Side-chain changes in an antibody Fv designed against a THUMP domain

The target is the THUMP domain of a probable tRNA sulfurtransferase from Acholeplasma laidlawii.

Target sequence: DEVIKQLGYVSGIHSFSYIYKTTKDIESIAQLAKEVIQKEVKLPTTFKIETKRTDKNYPLKSLEISQKVASLVLPSFDGLKVEVRNPETVLDIELRSEGTYIYVGK

Starting Fv, numbered sequentially along each chain: VH: QVELVQSGAEVKKPGESLKISCKGSGYTSKIDLIGWVRQAPGKGLEWMGIIDLDSGNARYSPSFQGQVTISADKSISTAYLQWSSLKASDTAMYYCARIKTPDGDLYMAYWGQGTLVTVSS VL: DIALTQPASVSGSPGQSITISCTGTSSDIGSRFVVSWYQQHPGKAPKLMIYEDSKRPSGVSNRFSGSKSGNTASLTISGLQAEDEADYYCSSLENWIVNFVFGGGTKLTVL

Modelled complex:
């Protein structure tokens, strides 16, 4: 899977994140999400999956994608706890027509 | 064709240890999940926990946390359920099941034949 | 956390249709309620009959159908036959803690 470095600016702090790309099927997205968590996230953490869907023809809604991916990821990690309101970690999924991008938001 | 074969029936005394197995045949994917289900004589099905064969990580039903250990040997596609000290109340049928859907919903598509564990004083 | 309530028993005559309900309680906020159904004959392993609320695996008769409305899932068996006499369990997943829940089971008697 591809890795793209992105520089971002948040409230006067310079940061950057790695963006990972895969196909649009849920199992591939979940597998990459597991790898991203292993590489980028310090455990234990509370976390939430945020999905943005720019491909309007995709059959699942953003919340459904988040829920399905979370269900496949959580069995792999003791140290993950879902927290939807004030998570320590946000895993972002952007589903586009050409593929799916995954990154850790800050 | 996916098939789950469990180890044979066990007769044990209270306080003894036991490890039973569930061997899968077929393709092992990176997301390969095996669950364990208990059924006490004459009772319903009870979820015990799940293991991800790839990572080896297990999650337990609250009712079984600390009561059993779920483990795996990925190299032989085998999940295990074990007790360090059996109790008479552990007498039950134990099933394993393969848990995964292509669409990301979890359900128990394939079941092992069951392992009867009898713990008699 | 989710709890699944099923009737303890249901009965029907050969040729009739019967429905077994499975009602989820209280803990579904923010979770997707998705139900699977399992048939178990005495002394046998459970068999998956319905998944994702209404889908049938290969080899399961089209006499078995599943549906869902709100927090209640239903398994309907049409053209009831003697071999349908078994225990039936619904199951669902608490997504956020990866914890399956089974209903208490329903004994189907074919009179």

All structures here are computed, and every statement about binding is a prediction drawn from the modelled interface rather than a measurement.

The first trial, with the starting Fv as parent, combines heavy Asn57→Phe, heavy Asp103→Ser and light Trp96→Asp. The asparagine hydrogen-bonds to target Pro75 and Asp78, the aspartate's backbone bonds to target Lys68, and the tryptophan rests on target Gln67 and Val82. Predicted affinity falls sharply. Heavy Ser103 keeps the backbone bond, but heavy Phe57 makes no hydrogen bonds and light Asp96 only grazes the target. Either loss could contribute.

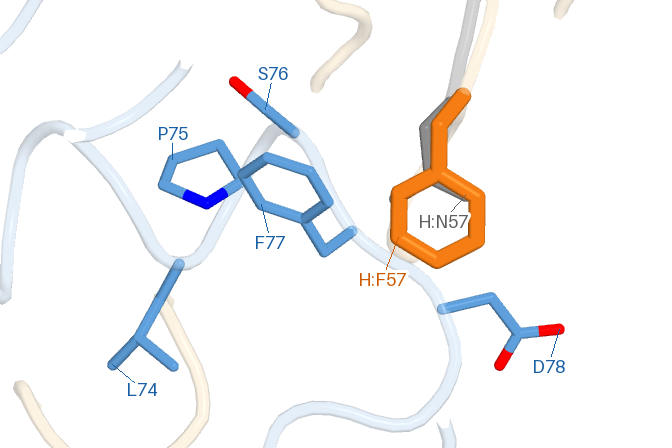
Heavy Asn57→Phe, with the old side chain in gray, the new one in orange and target Leu74 to Asp78 in blue. In every panel, a dashed line is a polar contact in that particular model; the text counts only contacts that most of the models share.

Trial 2 makes heavy Asn57→Val, heavy Gly104→Ile and light Arg32→Phe. Besides the bonding asparagine, this replaces a glycine that skims target Ile26, Lys68, Ser71 and Leu72, and an arginine lying against target Gln67. The predicted loss is large. No reliable binding arrangement emerges, perhaps because the glycine's position has little room for a side chain.

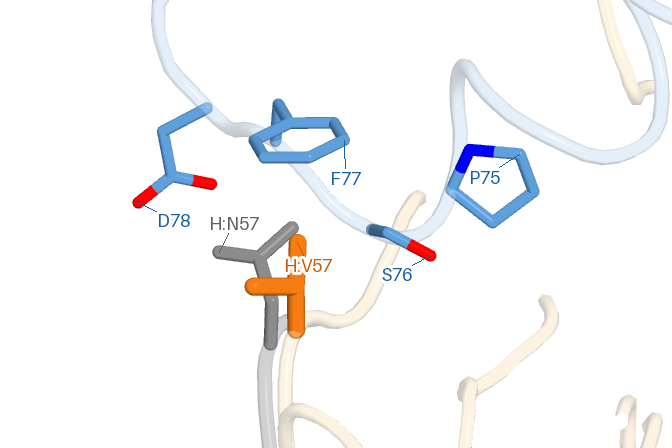
Heavy Asn57→Val, shown with target Pro75, Ser76, Phe77 and Asp78.

Trial 3 repeats heavy Asp103→Ser and light Trp96→Asp with heavy Lys100→Leu, at a position lacking stable target contact. The variant underperforms the parent in silico. Heavy Leu100 stays unengaged, light Asp96 reaches target Val82 but not Gln67, and heavy Asn57 loses its bond to target Asp78. No single change can be blamed.

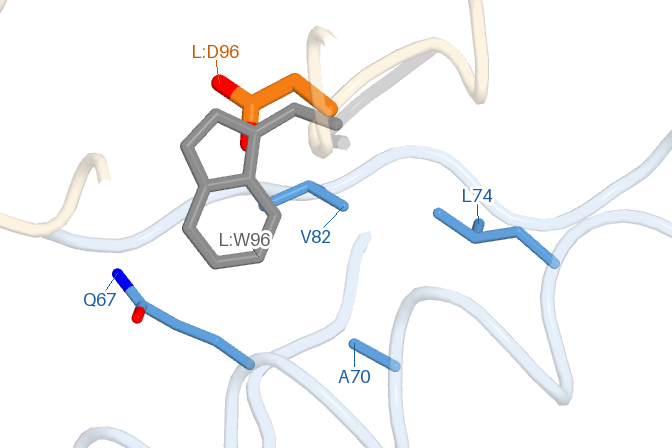
Light Trp96→Asp, shown with target Gln67, Ala70, Leu74 and Val82.

Trial 4 tests light Arg32→Phe alone. The arginine touches target Gln67 and sits near the similarly charged target Lys68. Predicted affinity holds level, and the parent is kept. The ring covers target Leu63, Glu64 and Gln67, but heavy Asp103 loses its bond to target Lys68, which may offset the added packing and relieved repulsion.

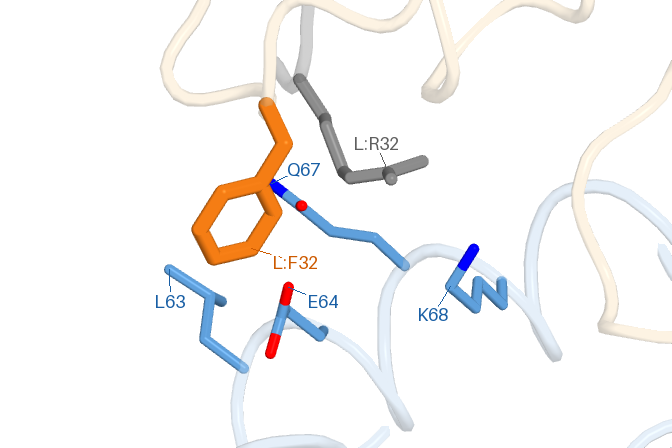
Light Arg32→Phe, shown with target Leu63, Glu64, Gln67 and Lys68.

Trial 5 joins heavy Asp54→Ile and heavy Gly104→Ile with light Gly30→Leu. The aspartate brushes target Lys34, and the backbone of light Gly30 bonds to target Gln67. The set is expected to hurt greatly. The complex cannot be placed with confidence, possibly because bulky residues replace two glycines that allow close approach.

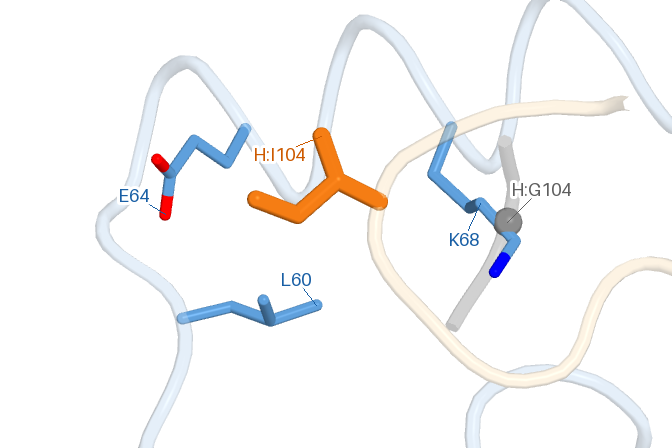
Heavy Gly104→Ile, with the parent overlaid on the new pose and target Leu60, Glu64 and Lys68 drawn.

Trial 6 introduces heavy Arg59→Met, heavy Gly104→Glu and light Arg32→Trp. Heavy Arg59 hydrogen-bonds to the target backbone at Leu74, Phe77 and Leu80. Predicted affinity drops steeply, and the pose is uncertain. Methionine cannot replace those bonds and glutamate may crowd the glycine's site, although the effects are not separable.

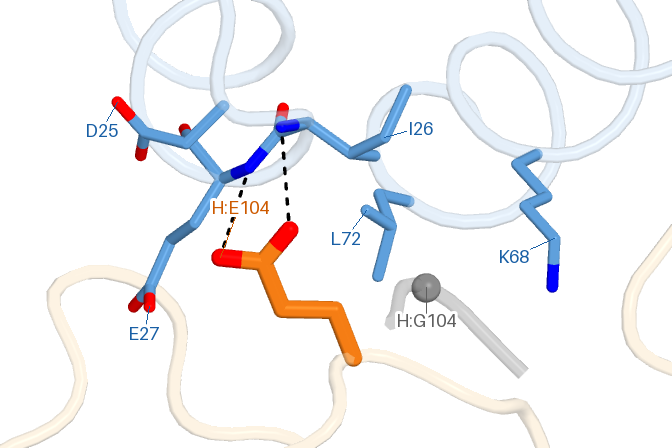
Heavy Gly104→Glu, shown with target Asp25, Ile26, Glu27, Lys68 and Leu72.

In trial 7, light Gly30→Thr replaces the glycine bonded to target Gln67. The result is a predicted loss. The bond disappears, and threonine makes only glancing contact with target Gln67 and Val84. A branched side chain probably disfavors the loop shape that presents the backbone.

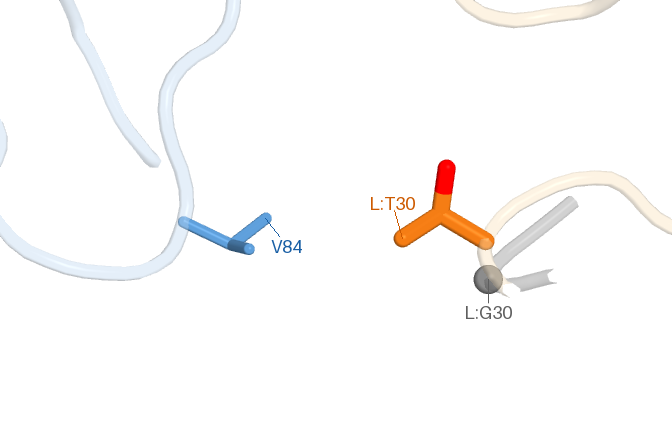
Light Gly30→Thr, shown with target Val84.

Trial 8 makes heavy Ile31→Tyr, where isoleucine lies against the target helix at Glu27, Ala30 and Gln31. This change underperforms badly in silico, leaving no dependable pose to explain why. Tyrosine brings a ring tipped with a hydroxyl, and one possibility is that this polar tip cannot be accommodated.

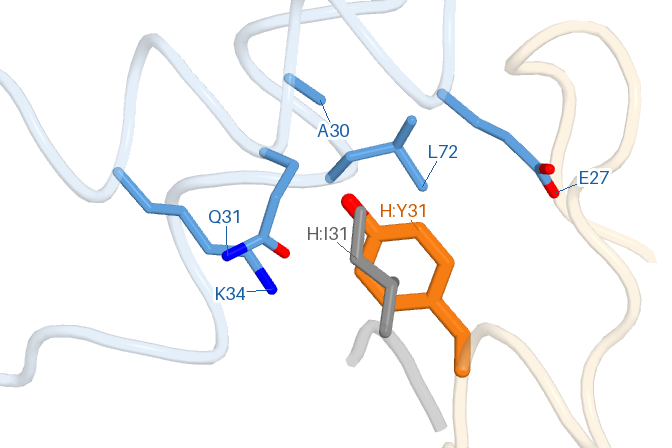
Heavy Ile31→Tyr, shown with target Glu27, Ala30, Gln31, Lys34 and Leu72.

Trial 9 combines heavy Ile31→His, heavy Arg59→Ile and light Val98→Trp, the last replacing a valine seated on target Leu74 and Pro75. A large predicted loss follows, with no well-defined complex. Removing the arginine's backbone bonds is a plausible cause, as are the histidine's polarity and the tryptophan's bulk.

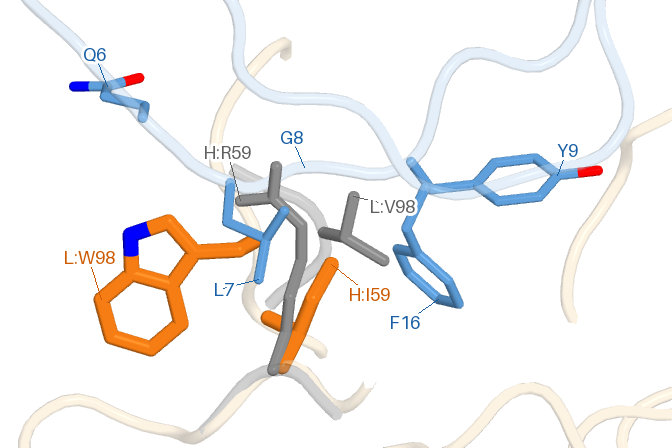
Heavy Arg59→Ile and light Val98→Trp, with the parent overlaid on the new pose and target Gln6 to Tyr9 and Phe16 drawn.

Trial 10 brings together heavy Ile31→Phe, light Arg32→Phe and light Trp96→Asp. The isoleucine meets the helix around target Ala30, while both light residues touch target Gln67. Predicted affinity rises, and this variant becomes the parent. Heavy Phe31 retains the helix contacts and extends to target Lys34 and Leu72. Light Phe32 covers target Leu63, Glu64 and Gln67, and light Asp96 touches target Val82. The heavy-chain ring may fill a space between helices that excludes tyrosine's hydroxyl, though this trial cannot assign credit.

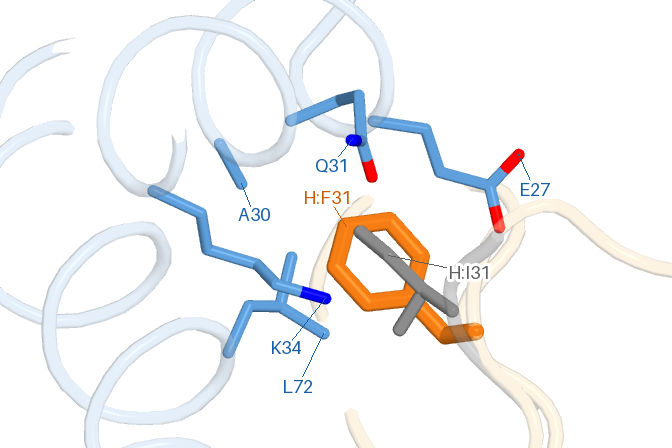
Heavy Ile31→Phe, shown with target Glu27, Ala30, Gln31, Lys34 and Leu72.

In trial 11, light Phe32→Gln replaces the ring on target Leu63, Glu64 and Gln67. The change is expected neither to help nor to hurt, and is not retained. Glutamine touches only target Gln67, whose backbone gains a bond from light Asn95. The ring's broader contact appears dispensable.

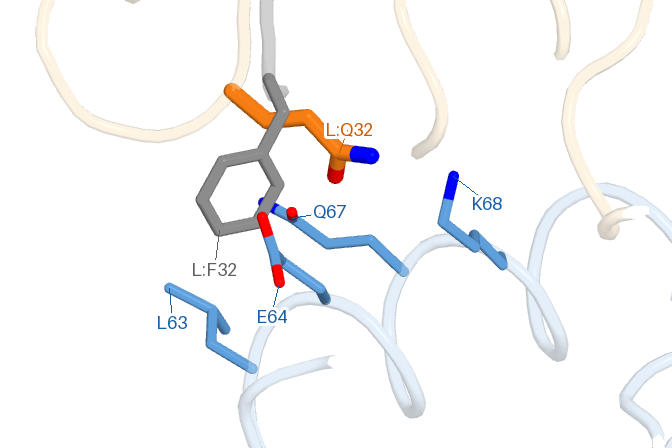
Light Phe32→Gln, shown with target Leu63, Glu64, Gln67 and Lys68.

Trial 12 makes light Asp96→Thr at the contact with target Val82. The variant matches the parent in silico and is set aside. Threonine keeps that contact, suggesting that a negative charge is unnecessary here.

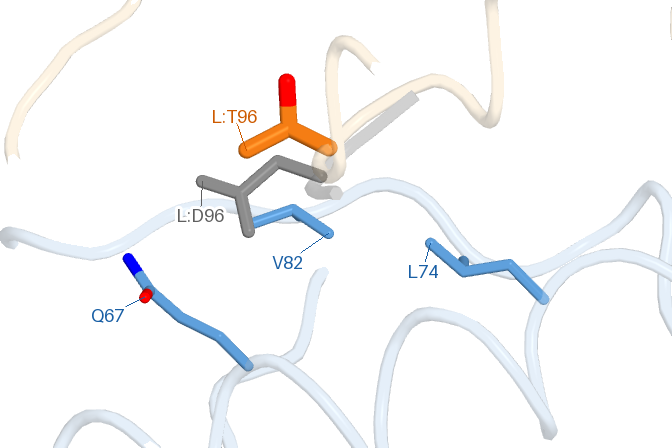
Light Asp96→Thr, shown with target Gln67, Leu74 and Val82.

Trial 13 combines heavy Leu33→Phe, light Asn95→Ile and light Val98→Gly. On the target, the leucine touches Pro75, the asparagine Gln67 and Ser71, and the valine Ser71, Leu74 and Pro75. Predicted affinity is about the same, so the parent stands. Heavy Phe33 adds target Leu72 while both light positions give up contact, and these effects may cancel.

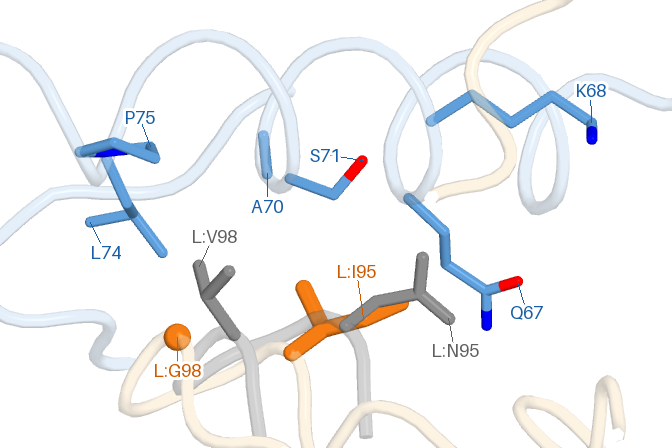
Light Asn95→Ile and Val98→Gly, shown with target Gln67, Lys68, Ala70, Ser71, Leu74 and Pro75.

In trial 14, heavy Pro102→Ala alters a residue that just reaches target Glu27. There is a slight predicted gain, and the change passes into the parent. Alanine makes the same faint contact, so the contacts do not explain the result. Removing proline's constraint may let the loop settle more easily.

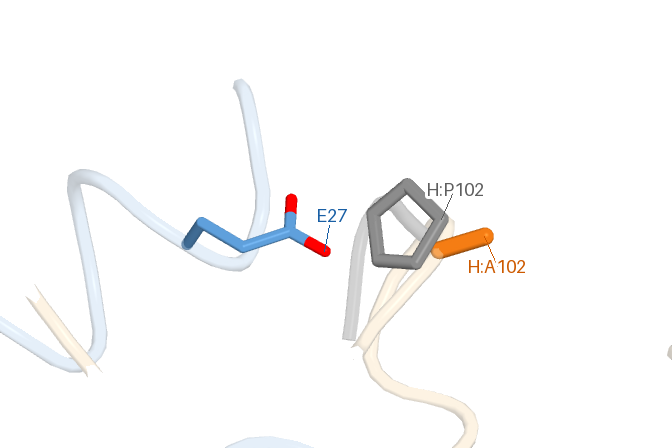
Heavy Pro102→Ala, shown with target Glu27.

Trial 15 tests heavy Lys30→Asn, where lysine leans on target Gln31. Predicted affinity falls. Asparagine keeps that contact and its backbone gains a bond to target Lys34, so its contacts give no clear reason. The positive charge may have suited the nearby acidic target residues Asp25 and Glu27.

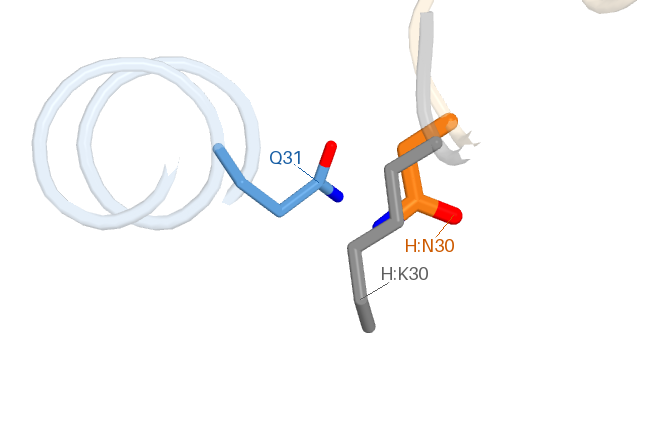
Heavy Lys30→Asn, shown with target Gln31.

Trial 16 makes heavy Phe31→Ile, replacing a ring that now touches target Glu27, Ala30, Gln31 and Leu72. The reversion is expected to hurt. Isoleucine keeps only target Leu72. This isolates a contribution from phenylalanine, probably its ability to span both helices with a wholly nonpolar side chain.

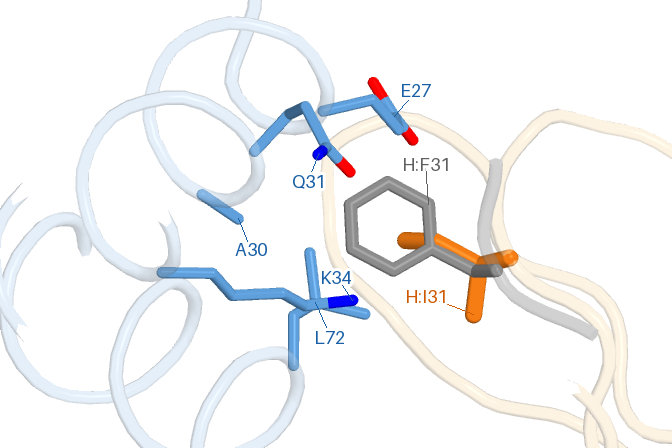
Heavy Phe31→Ile, shown with target Glu27, Ala30, Gln31, Lys34 and Leu72.

In trial 17, heavy Arg59→Phe replaces the side chain bonded to the backbone of target Leu74, Phe77 and Leu80. The variant underperforms in silico by a wide margin. The ring rests on target Leu74 and Pro75 but donates no hydrogen bonds. Arginine likely satisfies exposed carbonyls where the target helix ends, a role that packing cannot fill.

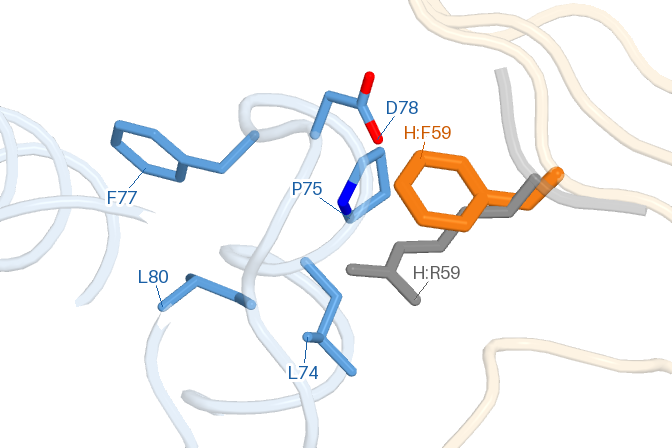
Heavy Arg59→Phe, shown with target Leu74, Pro75, Phe77, Asp78 and Leu80.

Trial 18 introduces heavy Ile99→Lys, where isoleucine has no persistent contact with the target. This variant outperforms the parent in silico and replaces it. Lysine hydrogen-bonds to both the backbone and side chain of target Ser71 and lies along target Leu72. Heavy Asp52 also regains a salt bridge with target Lys34. A longer side chain with a donor at its tip apparently reaches groups that isoleucine cannot.

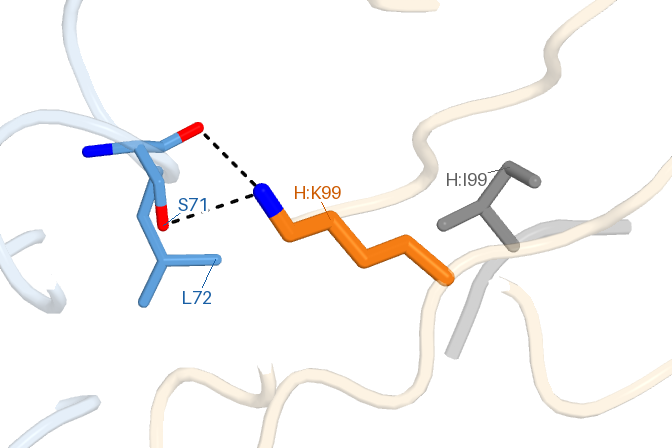
Heavy Ile99→Lys, shown with target Ser71 and Leu72.

Trial 19 makes heavy Lys99→Arg at this contact with target Ser71 and Leu72. There is no clear predicted gain or loss, and lysine stays. Arginine preserves both bonds and the packing, suggesting that either long, positively charged donor serves.

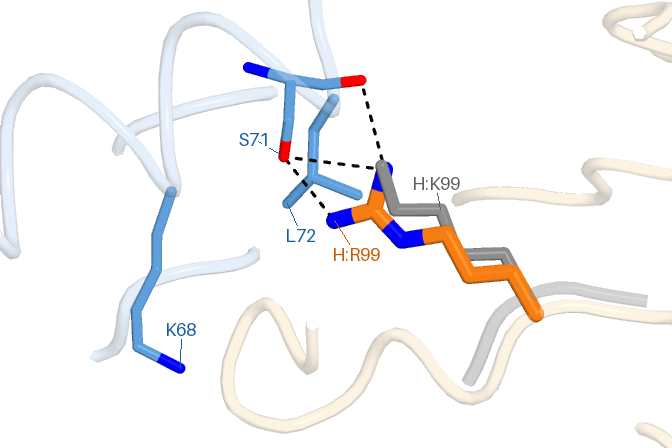
Heavy Lys99→Arg, shown with target Lys68, Ser71 and Leu72.

The best design is that of trial 18, carrying heavy Ile31→Phe, Ile99→Lys and Pro102→Ala with light Arg32→Phe and Trp96→Asp. It shows a large predicted gain over the start, and its interface is modelled with confidence.

Final Fv: VH: QVELVQSGAEVKKPGESLKISCKGSGYTSKFDLIGWVRQAPGKGLEWMGIIDLDSGNARYSPSFQGQVTISADKSISTAYLQWSSLKASDTAMYYCARKKTADGDLYMAYWGQGTLVTVSS VL: DIALTQPASVSGSPGQSITISCTGTSSDIGSFFVVSWYQQHPGKAPKLMIYEDSKRPSGVSNRFSGSKSGNTASLTISGLQAEDEADYYCSSLENDIVNFVFGGGTKLTVL

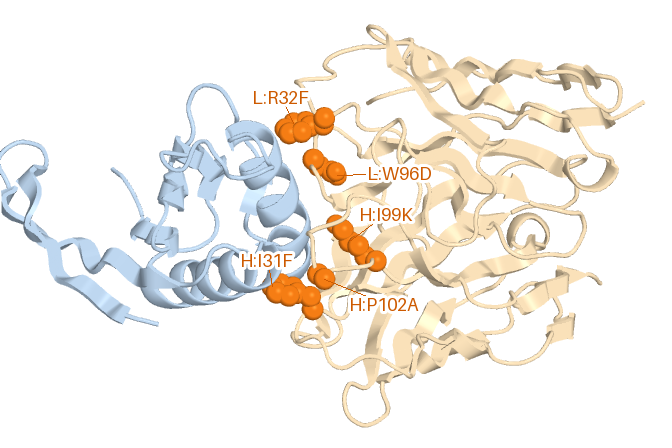
The whole final complex, with the target in pale blue, the binder in pale orange and side chains that differ from the start as orange spheres.

The predictions favor a binder whose heavy chain spans the target helices around Ala30 and Leu72 and the loop that follows Ser76. The best-supported choices are phenylalanine at heavy 31 to bridge the helices, arginine at heavy 59 to bond to exposed backbone, and lysine or arginine at heavy 99 to engage target Ser71. They also favor lysine at heavy 30, glycine at light 30 and, slightly, alanine at heavy 102. In the final model, heavy Asp52 and Asp54 pair with target Lys34, and heavy Asp105 and light Glu52 with target Lys68, although no trial isolates these salt bridges. Light 32 accepts arginine, phenylalanine or glutamine, and light 96 aspartate or threonine.

The predictions disfavor tyrosine at heavy 31, a hydrophobic replacement for heavy Arg59, and threonine at light 30. Keeping heavy Asn57 and Gly104 also seems prudent, since every variant that replaces either shows a large predicted loss, though always alongside other changes.